Student: The target is Excise, with this sequence: MRKAVAQSATPADSPVNEAIRVGLARRRATQGALATHLQLSQPAIHRRMTGKVAWRISELVDVAAFLGLQVSELVADEMASR

The starting minibinder is: MSEEERRIERLGRKIIEHPGDEPSYEDELSELLAAMAKASPRARRELLALLEEYERLYEARKAQ

The two are predicted to dock like this:
């Protein structure tokens, strides 16, 4: 049984990380390639993708550039009311 | 004006007044983004505009 109430809006399960996973798949790019673009280690990328470390906004701008997006497009689900 | 809108306006002034000090306000911007689903439509629109402004300033600094 899941504790859905306690988990909303955490960095670990944020729509941002889902958007990044979709963007990488569409570009057929790896987390390793993303790490090189951001000048971060692969473990550093992994910690952000698993929610152990929150993304900095500057990092998200660089991620968007790597994926060919605007940073606003990465955060669209968090910006859109459901 | 809501508390969220006041925070966004204050952060916007900080970004304009201190364009080379993005790290000093990144945490607050991240907190506002995380709270966005609960924010008013006006607050979300203003936060989006602020994020886009941050992006342009950040990219301009990288290009130097």

Tutor: All the structures and outcomes we discuss are computed predictions, not laboratory measurements.

Student: What happens with methionine in place of the binder's Glu55?

Tutor: Computed binding goes down sharply. Glu55, on helix 3, rests against the target's Val61 and Val71 and hydrogen-bonds to the Val71 backbone. Methionine is a poor hydrogen-bonding partner, which may be why the variant has no reliable predicted placement. The starting design remains our reference, the best so far.

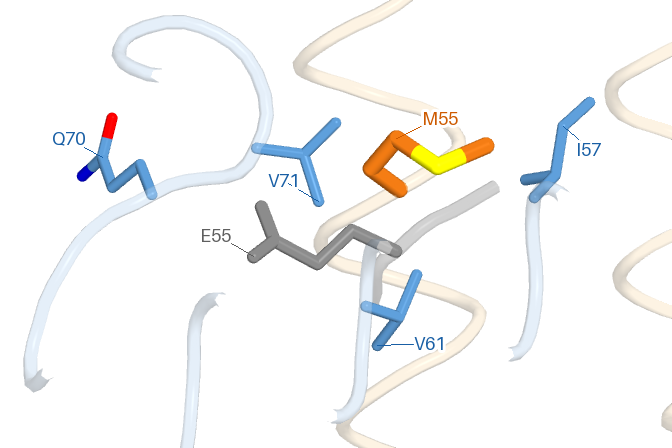
Methionine (orange) in place of Glu55 (gray), with the target's Ile57, Val61, Gln70 and Val71 in blue. Dashes in these pictures mark polar contacts in a single prediction; a bond that most other predictions lack is treated as absent in the text.

Student: And lysine in place of Asp27, arginine in place of Glu52 and asparagine in place of Glu55?

Tutor: The combination is predicted to be strongly deleterious and is dropped. Asp27 has no stable contact, but Glu52 and Glu55 hydrogen-bond to the target's Ser72 and Val71, respectively. Those bonds may be disrupted, though the new complex is too uncertain to tell.

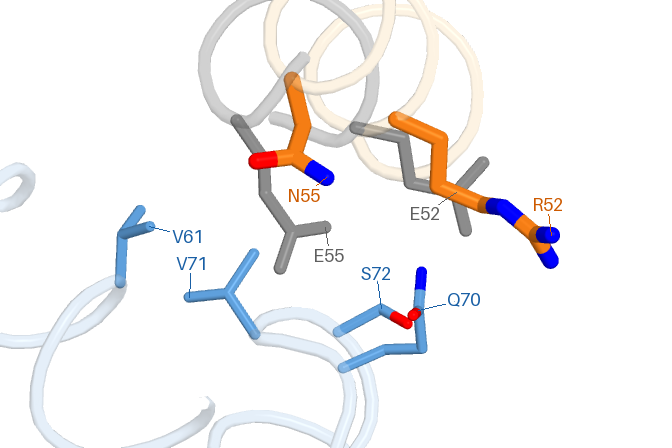
Asparagine in place of Glu55 and arginine in place of Glu52, overlaid on the reference pose near the target's Val71 and Ser72.

Student: What about alanine in place of Leu51?

Tutor: Computed binding falls steeply, so leucine stays. It lies on helix 3 against the target's Val71 and Val75. The variant cannot be placed confidently, but alanine is probably too small to cover these hydrophobic side chains.

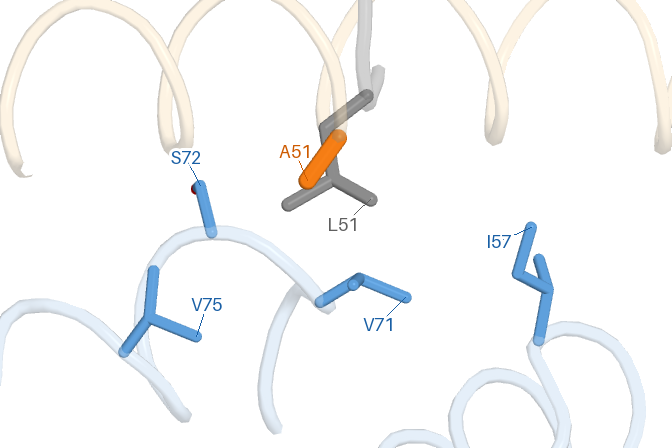
Alanine in place of Leu51, with the target's Ile57, Val71 and Val75.

Student: How about threonine in place of Ser30, glycine in place of Ala39 and leucine in place of Glu59?

Tutor: Computed binding goes up, making this the reference. Leu59 keeps the glutamate's contact with the target's Val61 while removing a negative charge near the target's Asp62, plausibly easing repulsion. Ser30 grazes the target's Ile57, and Thr30 also brushes its Trp55 and Arg56. Loop position 39 has no stable contact either way, while the binder's Leu47 gains one with the target's Met79. No single substitution can take the credit.

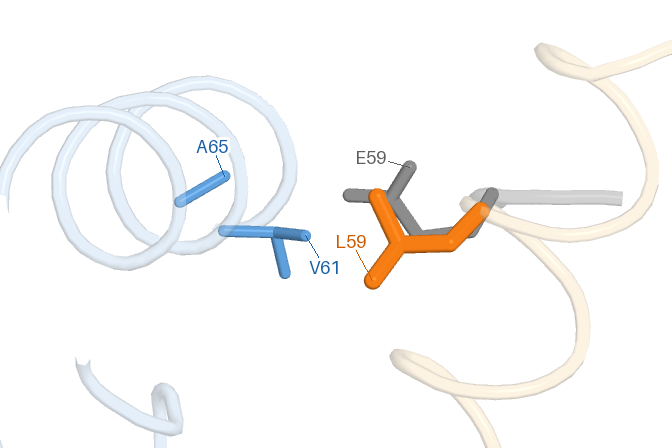
Leucine in place of Glu59, with the target's Val61 and Ala65.

Student: What does leucine in place of Arg44 do?

Tutor: It is predicted to be deleterious, so arginine stays. Both touch the target's Met79, but leucine loses the hydrogen bond to that residue's backbone and a contact with the target's Ser81. Hydrophobic contact alone seems to serve less well here.

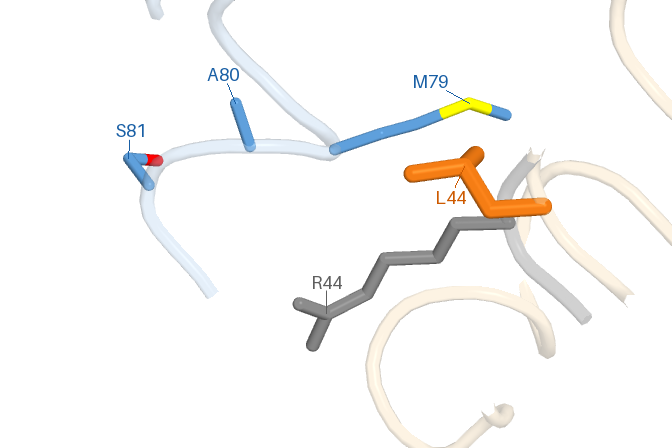
Leucine in place of Arg44, with the target's Met79, Ala80 and Ser81.

Student: And arginine in place of Ala37?

Tutor: This step is predicted to be beneficial and becomes the reference. Alanine has no lasting contact, whereas arginine reaches from helix 2 to the target's Glu78. Its length and positive charge probably suit that acidic neighbour. The binder's Leu33 also picks up contact with the target's Ile57.

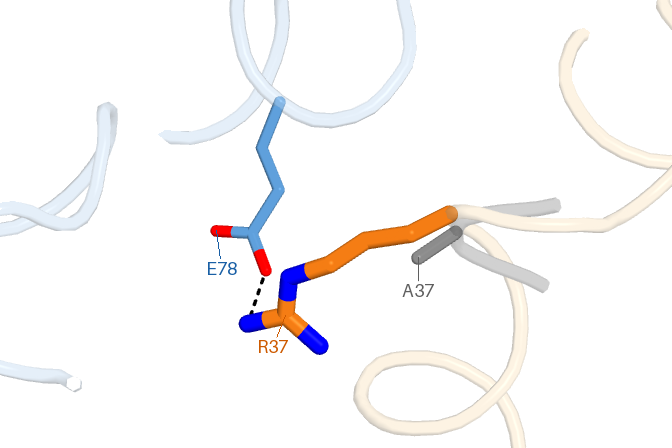
Arginine in place of Ala37, with the target's Glu78.

Student: What follows from glycine in place of Glu26?

Tutor: Computed binding goes down, and the reference stands. Glu26 forms a salt bridge with the target's Arg56 and hydrogen-bonds to both the side chain and backbone of its Ser58. Glycine, lacking a side chain, keeps none of this, and Leu33 also loses contact with the target's Ile57.

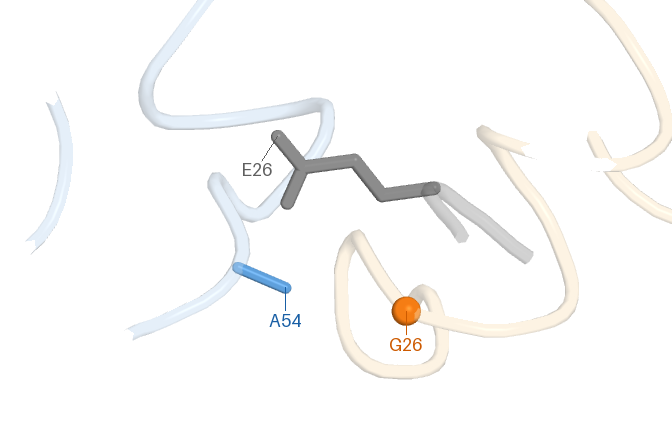
Glycine in place of Glu26, with the earlier binder overlaid on the new pose near the target's Ala54.

Student: What about tryptophan in place of Glu55?

Tutor: A large loss in computed binding rules it out. Glutamate fits among the target's Val61, Gln70 and Val71, bonding to the Val71 backbone. A bulky ring probably cannot reproduce that arrangement, although no dependable pose emerges to confirm it.

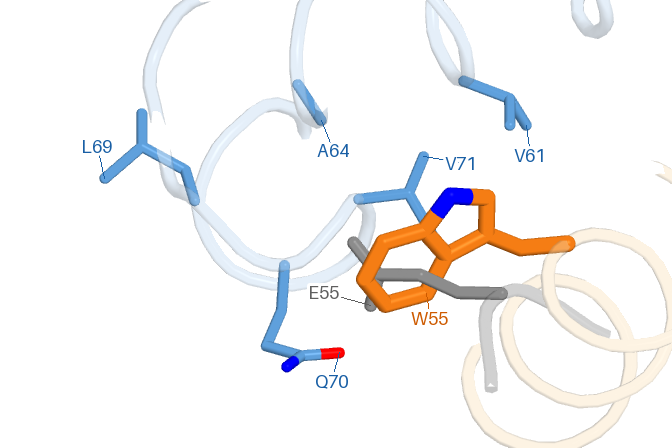
Tryptophan in place of Glu55, with the target's Val61, Gln70 and Val71.

Student: And lysine in place of Gly20, tyrosine in place of Leu33 and alanine in place of Met36?

Tutor: Computed binding goes up greatly, and all three enter the reference. Leu33 touches the target's Ile57, Val75 and Met79. Tyrosine keeps those, adds the target's Leu60 and Glu78, and hydrogen-bonds to Glu78. A ring tipped with a hydroxyl seems well suited to this hydrophobic patch with an acidic edge. Ala36 retains methionine's contact with Met79 and may leave room for the ring, while loop position 20 still has no stable contact. Their separate contributions are unknown.

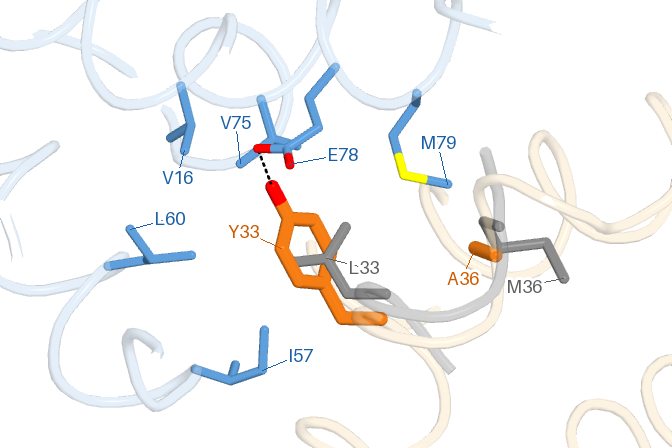
Tyrosine in place of Leu33 and alanine in place of Met36, with the target's Ile57, Leu60, Val75, Glu78 and Met79.

Student: How about tryptophan in place of Glu26, lysine in place of Arg44 and isoleucine in place of Glu55?

Tutor: They are predicted to be severely deleterious and are discarded. The original residues hydrogen-bond to the target's backbone at Ser58, Met79 and Val71, respectively. Changing three polar anchors together may explain why no convincing complex is found.

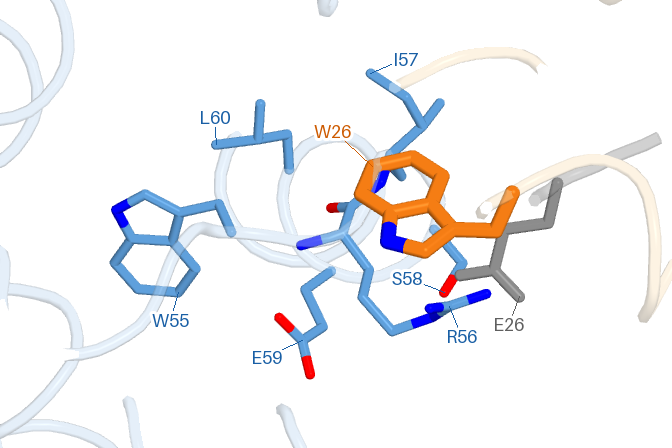
Tryptophan in place of Glu26, overlaid on the reference pose near the target's Arg56 and Ser58.

Student: What of leucine in place of Tyr54, threonine in place of Glu55 and arginine in place of Lys62?

Tutor: Computed binding drops far below the reference, which stays. Tyr54 covers the target's Ile57, Ser58 and Val61, and Lys62 pairs with the target's Asp62. The new contacts are uncertain. Losing Glu55 might suffice, given its earlier replacements, but this step cannot separate the effects.

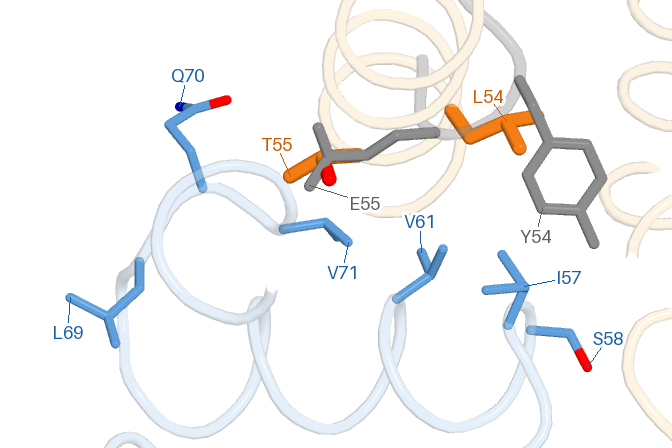
Threonine in place of Glu55 and leucine in place of Tyr54, with the target's Ile57, Val61 and Val71.

Student: And tyrosine in place of Asp27, methionine in place of Arg37 and glutamine in place of Leu51?

Tutor: Computed binding goes down heavily, so none is kept. In the current reference, Asp27 and Arg37 form salt bridges with the target's Arg56 and Glu78, and Leu51 leans on its Ile57. The variant has no trustworthy pose, but removing both charges and making a hydrophobic contact polar could all contribute.

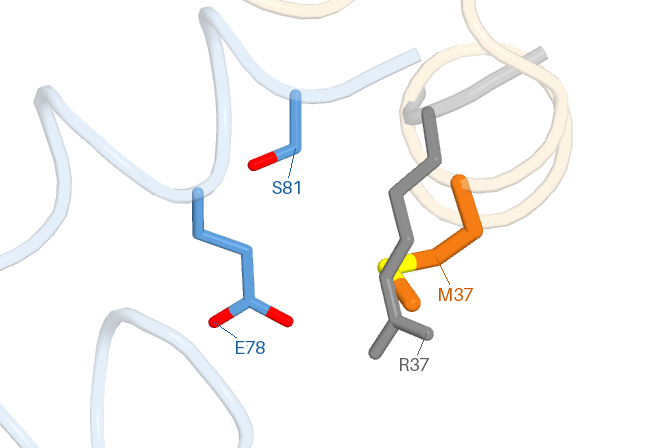
Methionine in place of Arg37, overlaid on the reference pose near the target's Glu78 and Ser81.

Student: What happens with alanine in place of Leu59?

Tutor: It is predicted to be strongly deleterious, and leucine remains. Alanine no longer reaches the target's Val61. Tyr33 also loses its packing against the target's Glu78, and Tyr54 against its Ser58. Both glutamate and leucine reach Val61, so length appears to matter here, beyond avoiding a negative charge.

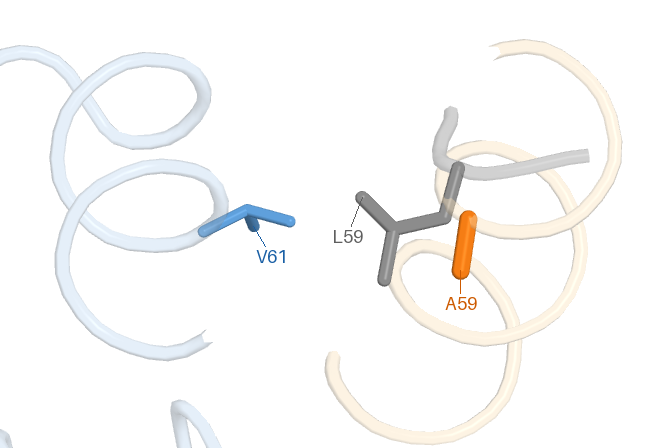
Alanine in place of Leu59, with the target's Val61.

Student: How about tyrosine in place of Arg44, phenylalanine in place of Leu48 and glutamine in place of Glu52?

Tutor: This step is predicted to be roughly neutral, leaving the reference unchanged. Tyr44 preserves the hydrogen bond to the target's Met79 backbone, and Gln52 the one to its Ser72. Phe48 still touches Met79 but trades Ser72 for the target's Ala76. Gains elsewhere, including hydrogen bonds to the target's Arg82, may offset losses such as Arg37's salt bridge and Glu26's bond to the target's backbone.

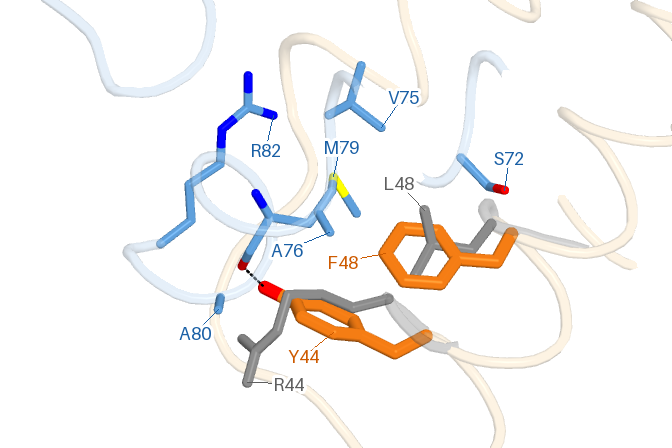
Phenylalanine in place of Leu48 and tyrosine in place of Arg44, with the target's Ser72, Ala76, Met79 and Arg82.

Student: And phenylalanine in place of Leu29, methionine in place of Ala36 and methionine in place of Leu51?

Tutor: Computed binding goes down a long way, so they are set aside. Phe29 and Met51 still touch the target's Ile57, and Met51 adds its Val71 and Val75. Met36, however, leaves the target's Met79 and only skims Val75. The binder shifts, and Glu26 loses its hydrogen bonds to the target's Ser58. The added bulk may push the helices out of position.

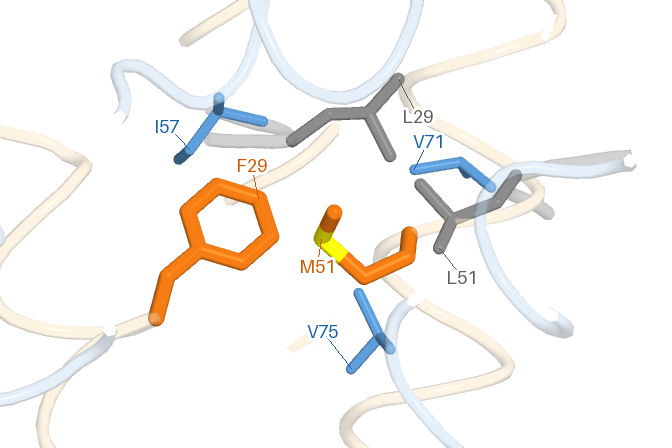
Methionine in place of Leu51 and phenylalanine in place of Leu29, with the target's Ile57, Val71 and Val75.

Student: What about glycine in place of Glu26, glutamate in place of Arg37 and glutamine in place of Lys38?

Tutor: The set is predicted to be highly deleterious, and the reference holds. Gly26 gives up the bonds to the target's Arg56 and Ser58, merely brushing its Ala54 and Trp55. Glu37 hardly meets the target's Glu78, which probably repels it. Position 38 has no stable contact either way. The binder moves, and although its Glu22 picks up Ser58, Asp27 loses its salt bridge and Thr30 and Tyr33 lose contacts with the target's Ile57.

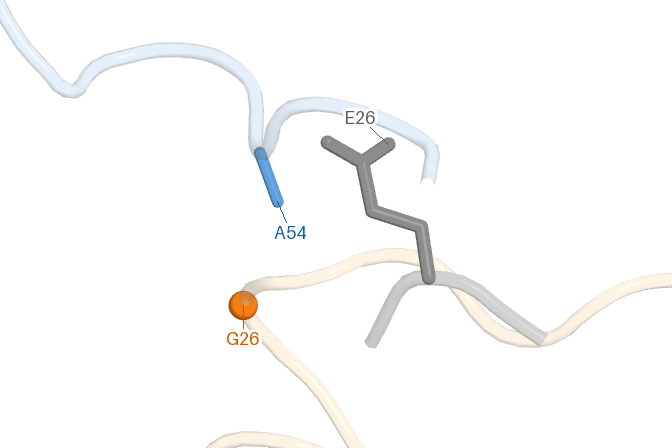
Glycine in place of Glu26, with the earlier binder superimposed on the new pose beside the target's Ala54.

Student: And glycine in place of Glu26, glutamine in place of Lys38 and isoleucine in place of Leu51?

Tutor: Computed binding falls sharply, and these are not carried forward. Losing Glu26 is already unfavorable alone. Isoleucine, branching nearer the backbone, may also fit the target's Ile57 less well than leucine, but without a reliable pose that is conjecture.

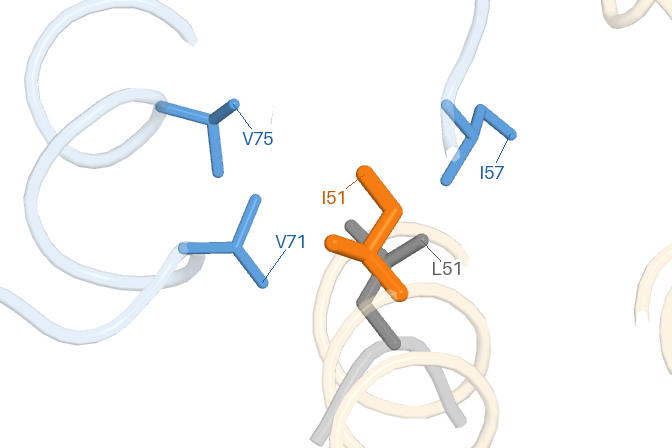
Isoleucine in place of Leu51, with the target's Ile57, Val71 and Val75.

Student: Which design comes out best overall?

Tutor: The one carrying Lys20, Thr30, Tyr33, Ala36, Arg37, Gly39 and Leu59. Its computed binding is far above the starting design's, and its interface is confidently predicted. Its sequence is: MSEEERRIERLGRKIIEHPKDEPSYEDELTELYAAARKGSPRARRELLALLEEYERLYLARKAQ

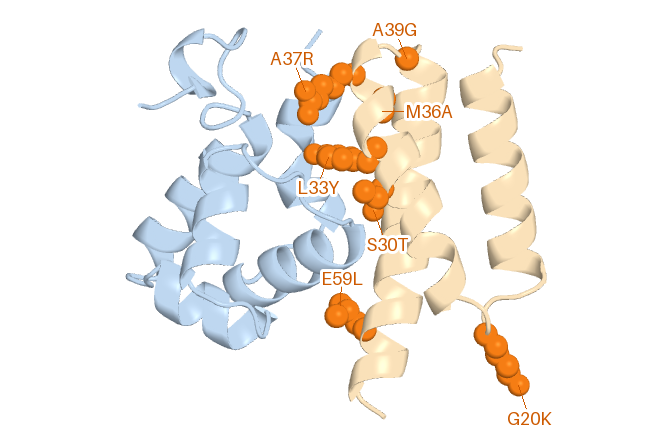
The whole final complex, with the target pale blue, the binder pale orange and side chains that differ from the start as orange spheres.

Student: So what does this target want from a binder?

Tutor: The predictions favor two helices covering the target's hydrophobic Ile57, Val61, Val71, Val75 and Met79, with polar anchors around them. On binder helix 2, they favor glutamate at 26 for the target's Arg56 and Ser58, arginine at 37 for its Glu78, and tyrosine at 33 together with a small residue at 36.

On helix 3, they favor leucines at 51 and 59, glutamate at 55 for the target's Val71 backbone, and a hydrogen-bonding side chain at 44. Tyr54, Tyr58 and Lys62 complete the modelled contacts around the target's Val61 and Asp62, though none is changed alone. Positions 44, 48 and 52 tolerate a joint change that preserves their hydrogen bonds.

The predictions argue against replacing Glu55 or Glu26, shrinking Leu51 or Leu59 to alanine, and enlarging 29, 36 and 51 together. Less directly, they also disfavor acidic side chains facing the target's Asp62 or Glu78.